# Holding a Strand and a Helix: An Antibody on a PqqD Family Protein

The target is a PqqD family protein from Terasakiella pusilla. The binder is an antibody Fv, one heavy-chain and one light-chain variable domain. No assay stands behind what follows: a structure prediction model supplies both the poses and the verdicts on binding. Residues are numbered sequentially along each chain shown.

Target sequence: MSIQESSVILRSDHVLSTEIDDEVVLMHTKNGQYYGLDAISGYIWQKLEAPILVSDLFSQLIQEYQEEEERIRLDSLRLLDKMLTSKLIEIKD

Starting design: VH: QVQLQQPGADLVRPGVSVKLSCKASGYDFTKHIMNWVKQRPGQGLEWIGMIFPEFDLLRLSQKFKDKATLTVDKSSSTAYMQLSSPTSEDSAVYYCARDRRVRGGFAYWGQGTLVTVSA VL: DIVLTQSPASLTVSLGQRATISCRASKSVEGLLYQLLEWYQQKPGQPPKLLIYRAYKLASGIPARFSGSGSRTDFTLTINPVEADDVATYYCQQSSSDTYTFGGGTKLEIK

Backbone model:
């Protein structure tokens, strides 16, 4: 299943996080995989503290960053799909 | 400011376990991964394993699973690697190294400990 | 484990020329966002020094004549122009799997 702009997404309950300088570190407690998130990816992670509609997330990203809107959408969807596949986030029913 | 201090040398008798130390300073010790790397004279680099104190996460290379034991002492900001049953194949320089952040290369290295296993 | 194969094993170039070192991985080193391949320089008697991380990014204090390129399984370190201080052994490393691995190294010499 892939993420759509109409999807509501949230963090997995099996992910611990911490901050190291300007990056967020994630660790999945079931498989022990860990990830470093840079500033934009970390911003997205912080917005997932509560469930969020993907289109609302993109609106916030577009306002926060001075990047082309379509590029933000495409790059963020690709990142979110990888986070879903890595079981870092979930789609809410 | 990040510093990783290792003893320069250790002479070891065959079969007698040795515990190498790496004292860290200049950063929050528990928030970063500590790695260990072996290099035999004139040869390449071998990753031994890592410990991530924040999550009590430990990984070892398959080659070293029965040879190396990694531990930390959080109160002294010190990482340890113990070599069990050393042989001449264990004579090498052993480095501790810290990731730049998390995944993304080892930005900080100790000067290495030369372990010599006497014949 | 992901096997990294470096080529050539040794390389001799003239001052001011371009040096190119290859690293090929047995599996993709693509992580969540990045190509998780690193390059190191090592001189005799010294620990390795990080040159490139995430395949393309210069580490702190590394001159721009070092650059990295490639993706998934095929990566290149380029030194252009080569200077006398660049005589060293160069290693690639992957940090994408649970167990990190290094390439076998490439010795760079100047003729």
């Amino acid at each position: 299943m892939s993420i759509q702009e109409s999807s509501v997404i949230l963090r997995s309950d099996h992910v611990l996080s911490t901050e190291i300088d300007d990056e967020v570190v994630l660790m999945h407690t079931k498989n022990g995989q860990y990830y470093g998130l840079d500033a934009i990816s970390g911003y997205i992670w912080q917005k997932l503290e509560a469930p969020i509609l993907v289109s609302d997330l993109f609106s916030q990203l577009i306002q926060e960053y001075q990047e082309e809107e379509e590029r933000i959408r495409l790059d963020s969807l690709r990142l979110l799909d990888k986070m879903l596949t890595s079981k870092l986030i979930e789609i809410k029913d | 400011q990040v510093q990783l201090q290792q003893p320069g040398a250790d002479l070891v008798r065959p079969g007698v376990s040795v515990k190498l130390s790496c004292k860290a300073s200049g950063y929050d010790f528990t928030k970063h991964i500590m790695n260990w790397v072996k290099q035999r004279p004139g040869q390449g680099l071998e990753w031994i394993g890592m410990i991530f104190p924040e999550f009590d996460l430990l990984r070892l290379s398959q080659k070293f699973k029965d040879k190396a034991t990694l531990t930390v002492d959080k109160s002294s900001s010190t990482a340890y690697m113990q070599l069990s049953s050393p042989t001449s194949e264990d004579s090498a320089v052993y480095y501790c190294a810290r990731d730049r952040r998390v995944r993304g290369g080892f930005a900080y290295w100790g000067q290495g400990t030369l372990v010599t296993v006497s014949a | 484990d992901i096997v990294l194969t470096q080529s050539p094993a040794s390389l001799t170039v003239s001052l001011g020329q371009r040096a190119t070192i290859s690293c090929r991985a047995s599996k993709s080193v693509e992580g969540l966002l990045y190509q998780l391949l690193e390059w190191y320089q090592q001189k005799p008697g010294q620990p390795p020094k990080l040159l490139i991380y995430r395949a393309y990014k210069l580490a702190s204090g590394i001159p721009a004549r070092f650059s990295g390129s490639g993706s998934r399984t095929d990566f290149t370190l380029t030194i252009n122009p080569v200077e006398a201080d660049d005589v060293a052994t160069y290693y690639c490393q992957q940090s994408s799997s649970d167990t990190y691995t290094f390439g076998g190294g490439t010795k760079l010499e100047i003729k």

How does the starting design sit? The heavy chain covers the target's strands. Its F55 packs on target L16 and M27, F52 on V25, and I33, M50 and L57 all lean on target Y34. Heavy-chain R100 and R101 face an acidic patch, target D21, D22 and E23, and light-chain R54 also reaches E23. The light chain covers a helix, with E30 paired to target K82 and L33 packed on S41 and L79, while its Y34 meets target D38. Each mutant below is built on the incumbent, the best design so far.

## The heavy-chain face on the strands

Start with heavy-chain F55, in the second loop, packed on target L16 and M27. Suppose I'm deciding whether to order the F55N mutant: does it bind better or worse than the incumbent? Much worse, by prediction, so the incumbent stays. The model finds no reliable placement for N55. Probably a small, polar amide is a poor substitute for an aromatic ring against greasy side chains.

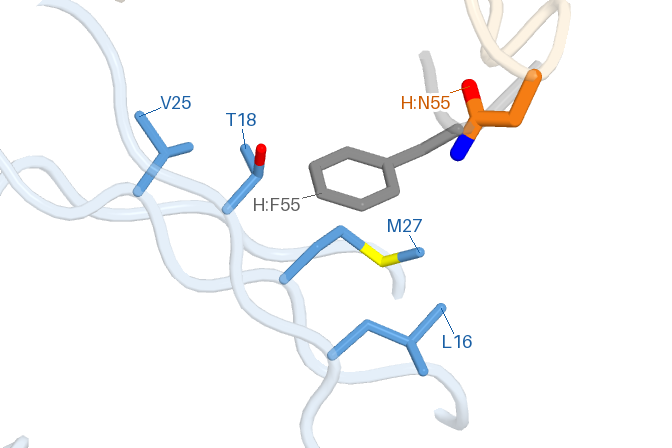
Heavy-chain F55N laid onto the earlier design's pose, near target L16, T18, V25 and M27, with the old side chain gray, the new one orange and the target blue. Dashes in these pictures mark polar contacts in a single prediction; the text follows the consensus of the predictions, so the two can differ.

Now keep a ring at that position. One mutant carries F55Y plus V102A, a swap in the third heavy-chain loop, where V102 packs on target V25 and Y34. Weaker or stronger? Far weaker, the model expects, and the incumbent is kept. Neither new residue settles into a trustworthy pose. Tyrosine adds a polar hydroxyl and alanine removes bulk; either could hurt, and this pair cannot say which.

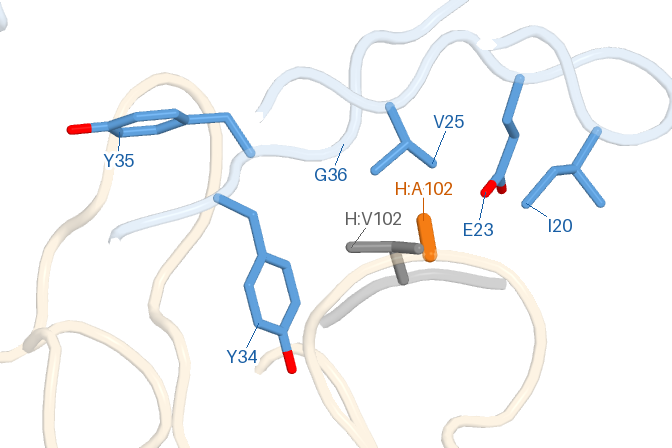
Heavy-chain V102A, with target I20, E23, V25, Y34, Y35 and G36.

Next, one swap on each chain. Heavy-chain I33Y replaces a first-loop residue that packs on target Y34; light-chain Y34I replaces one that packs on and hydrogen-bonds to target D38. Does the pair strengthen the hold on the target? No, predicted binding gets much weaker, and neither swap is carried forward. The new side chains have no dependable pose. Isoleucine cannot hydrogen-bond to D38 through its side chain, which may contribute, but the two effects stay tangled.

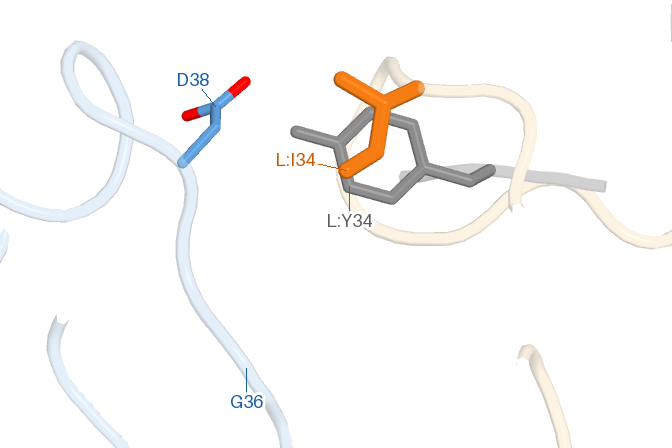
Light-chain Y34I, with target G36 and D38.

## The acidic patch and its surroundings

Light-chain R54, in the second loop, forms a salt bridge with target E23. Relative to the incumbent, would R54I be expected to raise or lower binding? Lower it, most likely, so R54 remains. I54 makes no lasting contact with the target. Nearby, heavy-chain R101 picks up E23 but lets go of D21, and R100 loses E23. The plain inference is that isoleucine has no charge to offer an acid.

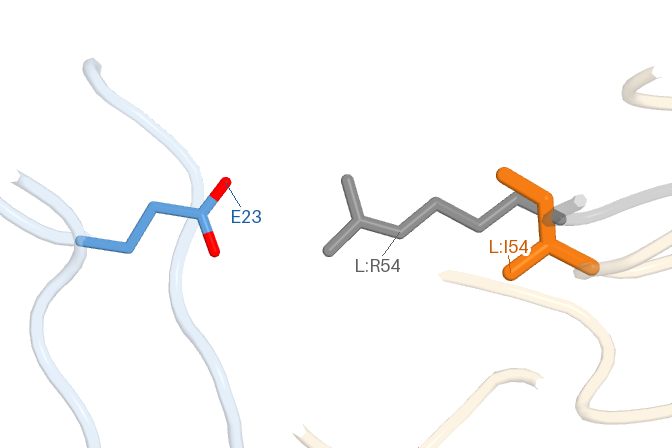
Light-chain R54I, with target E23.

Back to the second heavy-chain loop, where L57 packs on target Y34. Would I order L57W, expecting better binding than the incumbent or worse? Much worse is the prediction, and L57 stays. W57 has no confident placement. Tryptophan is aromatic, like its neighbor on the target, but it is also far bulkier than leucine, and perhaps there is no room for it.

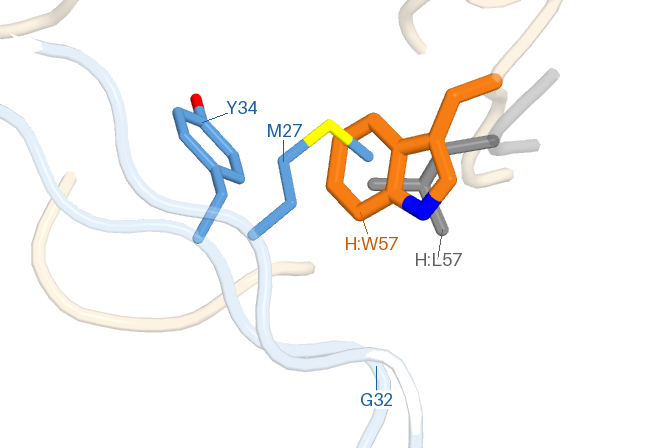
Heavy-chain L57W, with target M27, G32 and Y34.

Heavy-chain R101 packs on target D21 and E23 and forms salt bridges with D21 and D22. Weaker or stronger, then, with R101Y? Neither: the model puts it about level, and the incumbent is retained. Y101 packs on target I20 and E23. Heavy-chain E54 gains a hydrogen bond to T18, while R100 and light-chain R54 both lose their salt bridges with E23. New packing may offset lost charge pairing, though the contacts don't settle it.

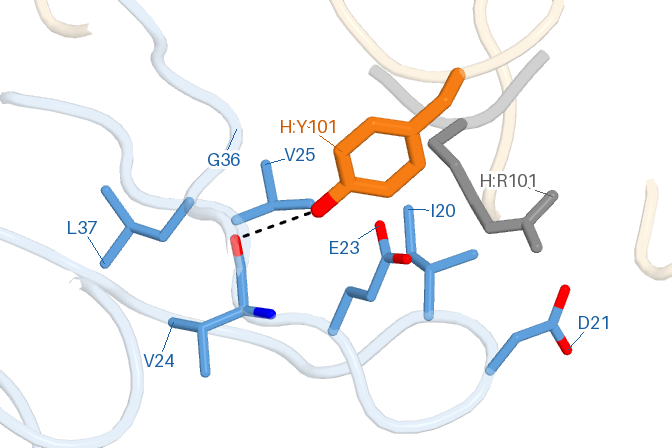
Heavy-chain R101Y, with target I20, D21, E23, V24, V25, G36 and L37.

## The third heavy-chain loop and the first light-chain loop

Take V102A again, this time with light-chain G31A. V102 packs on target V25 and Y34; G31 only grazes K82. Does this pair strengthen the binder's hold? Yes, by a wide margin in the prediction, and the mutant becomes the incumbent. A102 hydrogen-bonds to target E23 through its own backbone and packs on G36, while A31 touches nothing steadily. Heavy-chain F55 also gains S17. A smaller side chain may let the loop sit closer, but the pair doesn't isolate either swap.

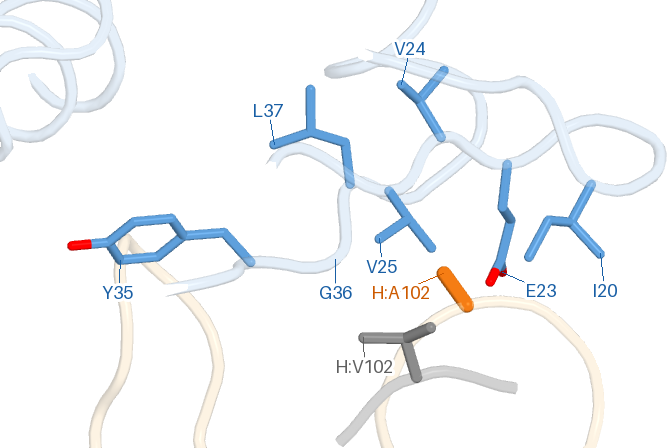
Heavy-chain V102A, with target I20, E23, V24, V25, Y35, G36 and L37.

Three swaps now come together. Heavy-chain K31N replaces a lysine hydrogen-bonded to target T18; light-chain A31H and S96A change residues with no steady contact. Would the trio be expected to raise or lower binding relative to the incumbent? Raise it, most likely, and all three are carried forward. N31 keeps T18, packs on it, and adds a hydrogen bond to the backbone of E19. H31 packs on target Y35, and A96 still touches nothing. The added contacts fit the gain, but credit can't be divided.

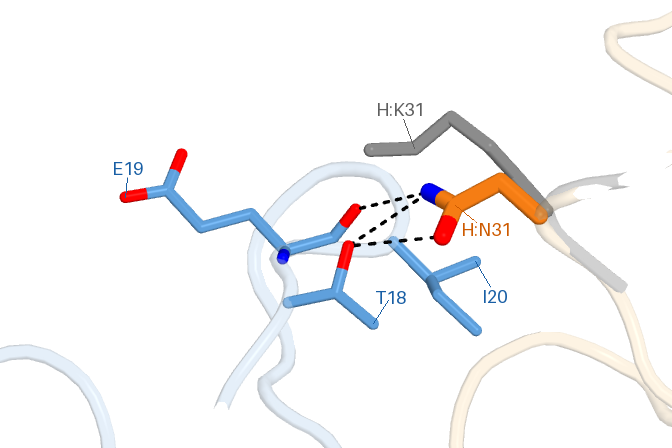
Heavy-chain K31N, with target T18, E19 and I20.

Light-chain L33 packs on target R78 and L79, on the helix. If I'm choosing whether to order L33I, should I expect better or worse binding than the incumbent? Better, says the prediction, and I33 joins the incumbent. It keeps both packing partners, and its backbone now hydrogen-bonds to R78. The two side chains are equally greasy and equal in size, so the difference probably lies in shape.

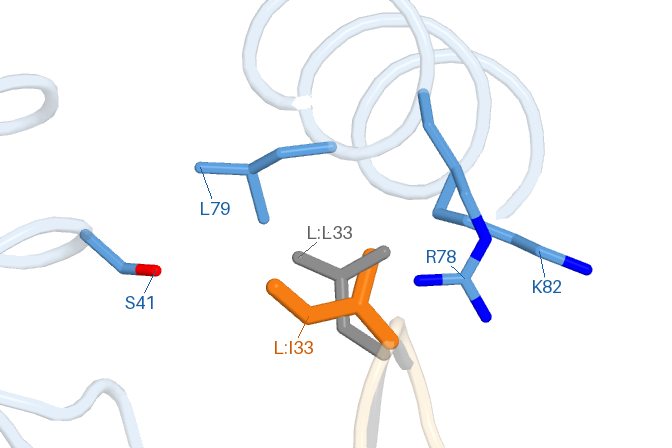
Light-chain L33I, with target S41, R78, L79 and K82.

## Both chains at once

What if three contact residues change together? Heavy-chain N31Y replaces the asparagine that holds T18 and the E19 backbone. Light-chain L32H replaces a leucine packed on target Y35 and K82, and R54Y replaces the arginine that pairs with E23 and packs on D38. Weaker or stronger? Much weaker, by prediction, and the incumbent stands. None of the new residues has a reliable pose. Losing the charge that faces E23 is one plausible cost among three.

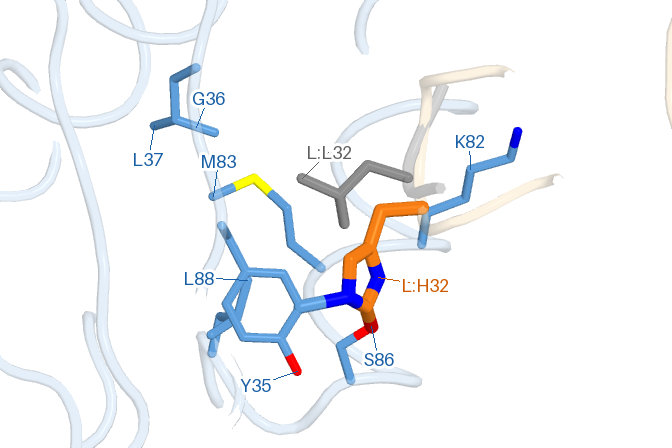
Light-chain L32H, with target Y35, G36, L37, K82, M83, S86 and L88.

Heavy-chain F55 now packs on six target residues: L16, S17, T18, V25, L26 and M27. Light-chain E30 forms salt bridges with R78 and K82. Does a mutant with F55I and E30G strengthen the grip? No, predicted binding becomes far weaker, and both swaps are dropped. No confident pose emerges for either. Isoleucine is greasy but has no ring, and glycine has no charge; both losses could matter, in unknown shares.

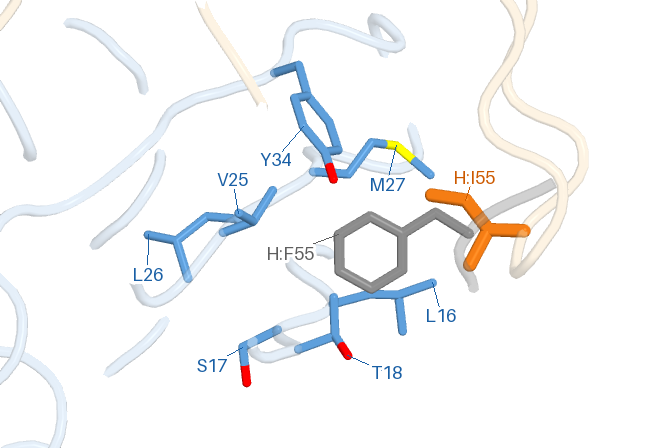
Heavy-chain F55I, with target L16, S17, T18, V25, L26, M27 and Y34.

## The polar edge and the helix

Light-chain Y34 packs on target L37 and D38, and hydrogen-bonds to D38, its backbone, and S41. Compared with the incumbent, would Y34K likely raise or lower binding? Lower it, the model suggests, so the tyrosine stays. K34 does form a salt bridge with D38, but the contacts with L37 and S41 are gone. One charge pair apparently doesn't repay what the ring and hydroxyl provided together.

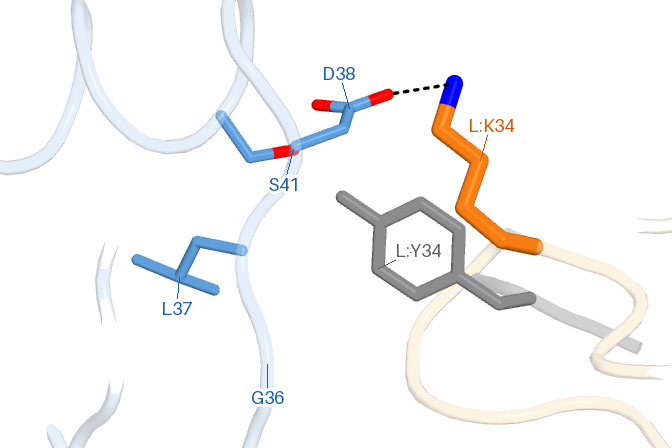
Light-chain Y34K, with target G36, L37, D38 and S41.

Heavy-chain R103, in the third loop, packs on target Y34 and hydrogen-bonds to its backbone. Is the R103Y mutant worth ordering: better than the incumbent, or worse? Worse, as modelled, and R103 is kept. Y103 packs on target G36 instead, and both contacts with Y34 vanish. A few contacts elsewhere go too, including heavy-chain F52 on T18. The lost hold on Y34 is the likeliest reason.

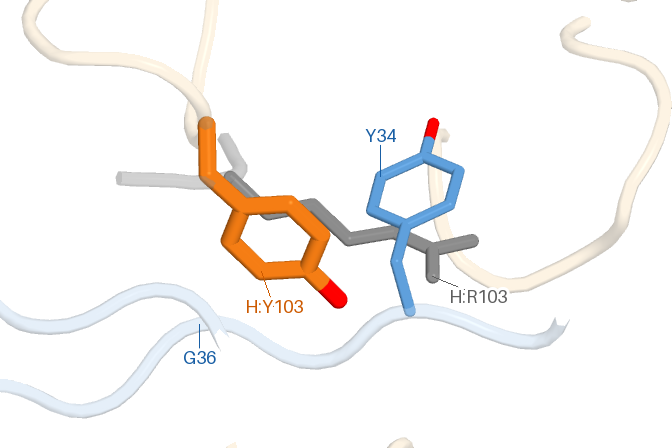
Heavy-chain R103Y, with target Y34 and G36.

Light-chain L32 packs on target Y35 and K82. Weaker or stronger with L32I, the same kind of swap made next door at position 33? Weaker, the prediction says, and L32 remains. Yet I32 packs on the same two residues, so the contacts don't explain the drop. A subtle difference in shape is possible, no more than that.

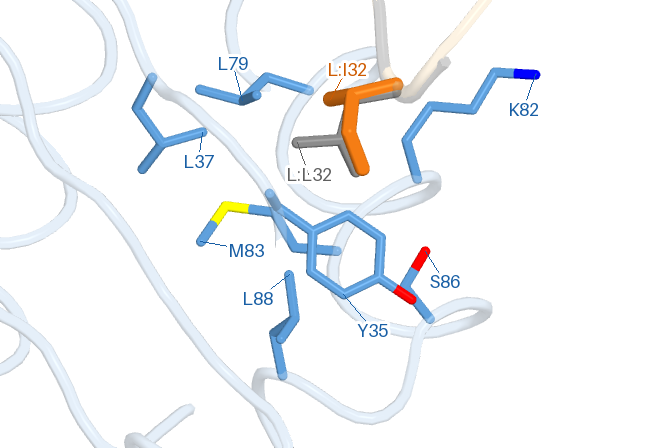
Light-chain L32I, with target Y35, L37, L79, K82, M83, S86 and L88.

Another trio: heavy-chain F52R replaces a ring packed on target T18 and V25, R59P an arginine hydrogen-bonded to the backbone of G32, and light-chain L32P the leucine on Y35 and K82. Does this mutant hold the target more firmly? No, it is predicted to bind far more weakly, and the incumbent is unchanged. No new residue is placed with confidence. Proline cannot make arginine's side-chain hydrogen bond, but the blame remains shared.

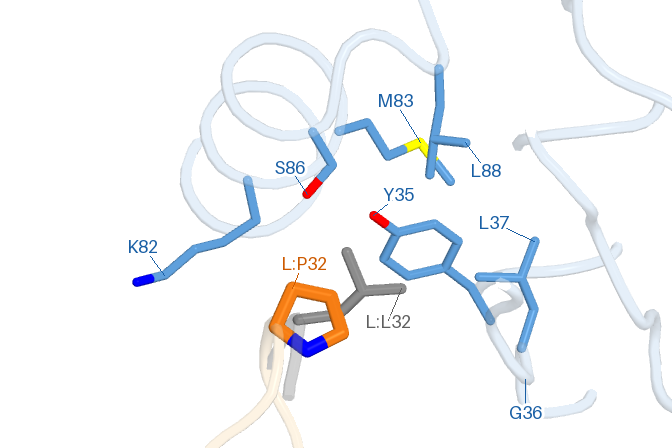
Light-chain L32P laid onto the earlier design's pose, with target Y35, G36, L37, K82, M83, S86 and L88.

Consider heavy-chain R101L, which removes the partner of target D21 and D22, with light-chain E30R, facing R78 and K82, and H31L, replacing the histidine on Y35. Would you expect binding to rise or fall against the incumbent? Fall, most likely, and steeply, so nothing changes. All three new residues lack a dependable pose. E30R sets positive charge against positive charge, a reasonable suspect, though not an isolated one.

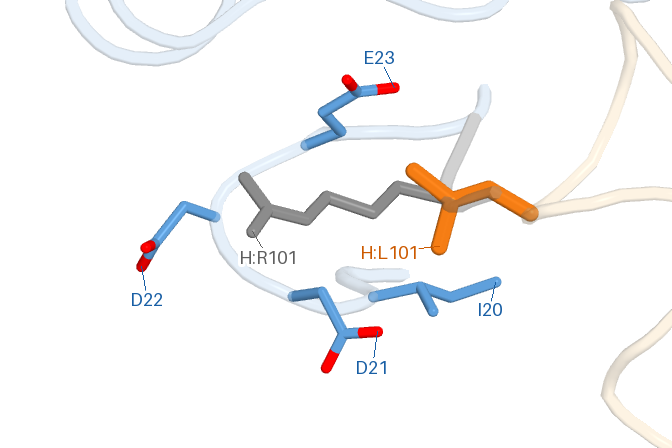
Heavy-chain R101L, with target I20, D21, D22 and E23.

The best design overall is therefore the incumbent that took in light-chain L33I. It differs from the start by heavy-chain K31N and V102A and light-chain G31H, L33I and S96A, and is predicted to bind far better.

Final design: VH: QVQLQQPGADLVRPGVSVKLSCKASGYDFTNHIMNWVKQRPGQGLEWIGMIFPEFDLLRLSQKFKDKATLTVDKSSSTAYMQLSSPTSEDSAVYYCARDRRARGGFAYWGQGTLVTVSA VL: DIVLTQSPASLTVSLGQRATISCRASKSVEHLIYQLLEWYQQKPGQPPKLLIYRAYKLASGIPARFSGSGSRTDFTLTINPVEADDVATYYCQQSASDTYTFGGGTKLEIK

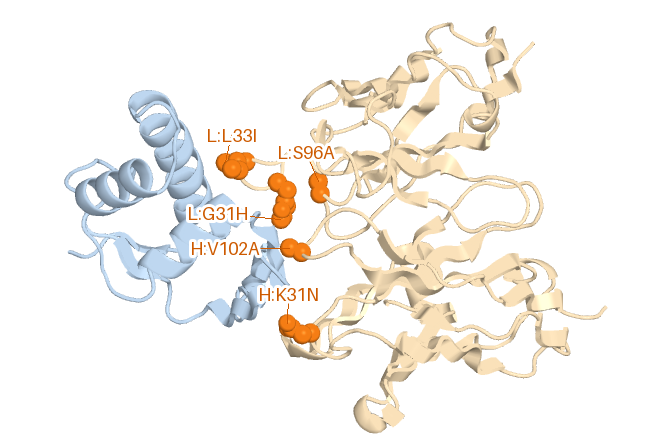
The whole final complex, with the target pale blue, the binder pale orange, and the side chains that differ from the start shown as orange spheres.

## What this target wants from a binder

On the strands, the predictions favor a greasy heavy-chain surface centered on F55. Asparagine there fails alone; tyrosine and isoleucine fail only in company, so the case for phenylalanine is strong but not complete. Leucine at 57 is preferred to tryptophan. At 102, small alanine appears in one large gain and one large loss, each time with a partner, so it looks useful only in the right setting.

Around the acidic patch, positive charge helps, though not equally everywhere. Light-chain R54 is favored over isoleucine, while heavy-chain R101 can become tyrosine at little predicted cost. Heavy-chain R103 serves a different purpose, holding target Y34, and tyrosine does that job less well. At heavy-chain 31, asparagine suits T18 and E19, though its gain was shared.

On the light chain, Y34 is worth keeping for its combined packing and hydrogen bonds near D38. Leucine is favored at 32 and isoleucine at 33, a reminder that similar side chains are not interchangeable. Acidic E30 suits the helix's R78 and K82; glycine and arginine both appear in losing combinations, so that advice is probable rather than proven. What the predictions advise against, then, is polar or oversized replacements on the greasy strand face, and giving up charge where the target offers its opposite.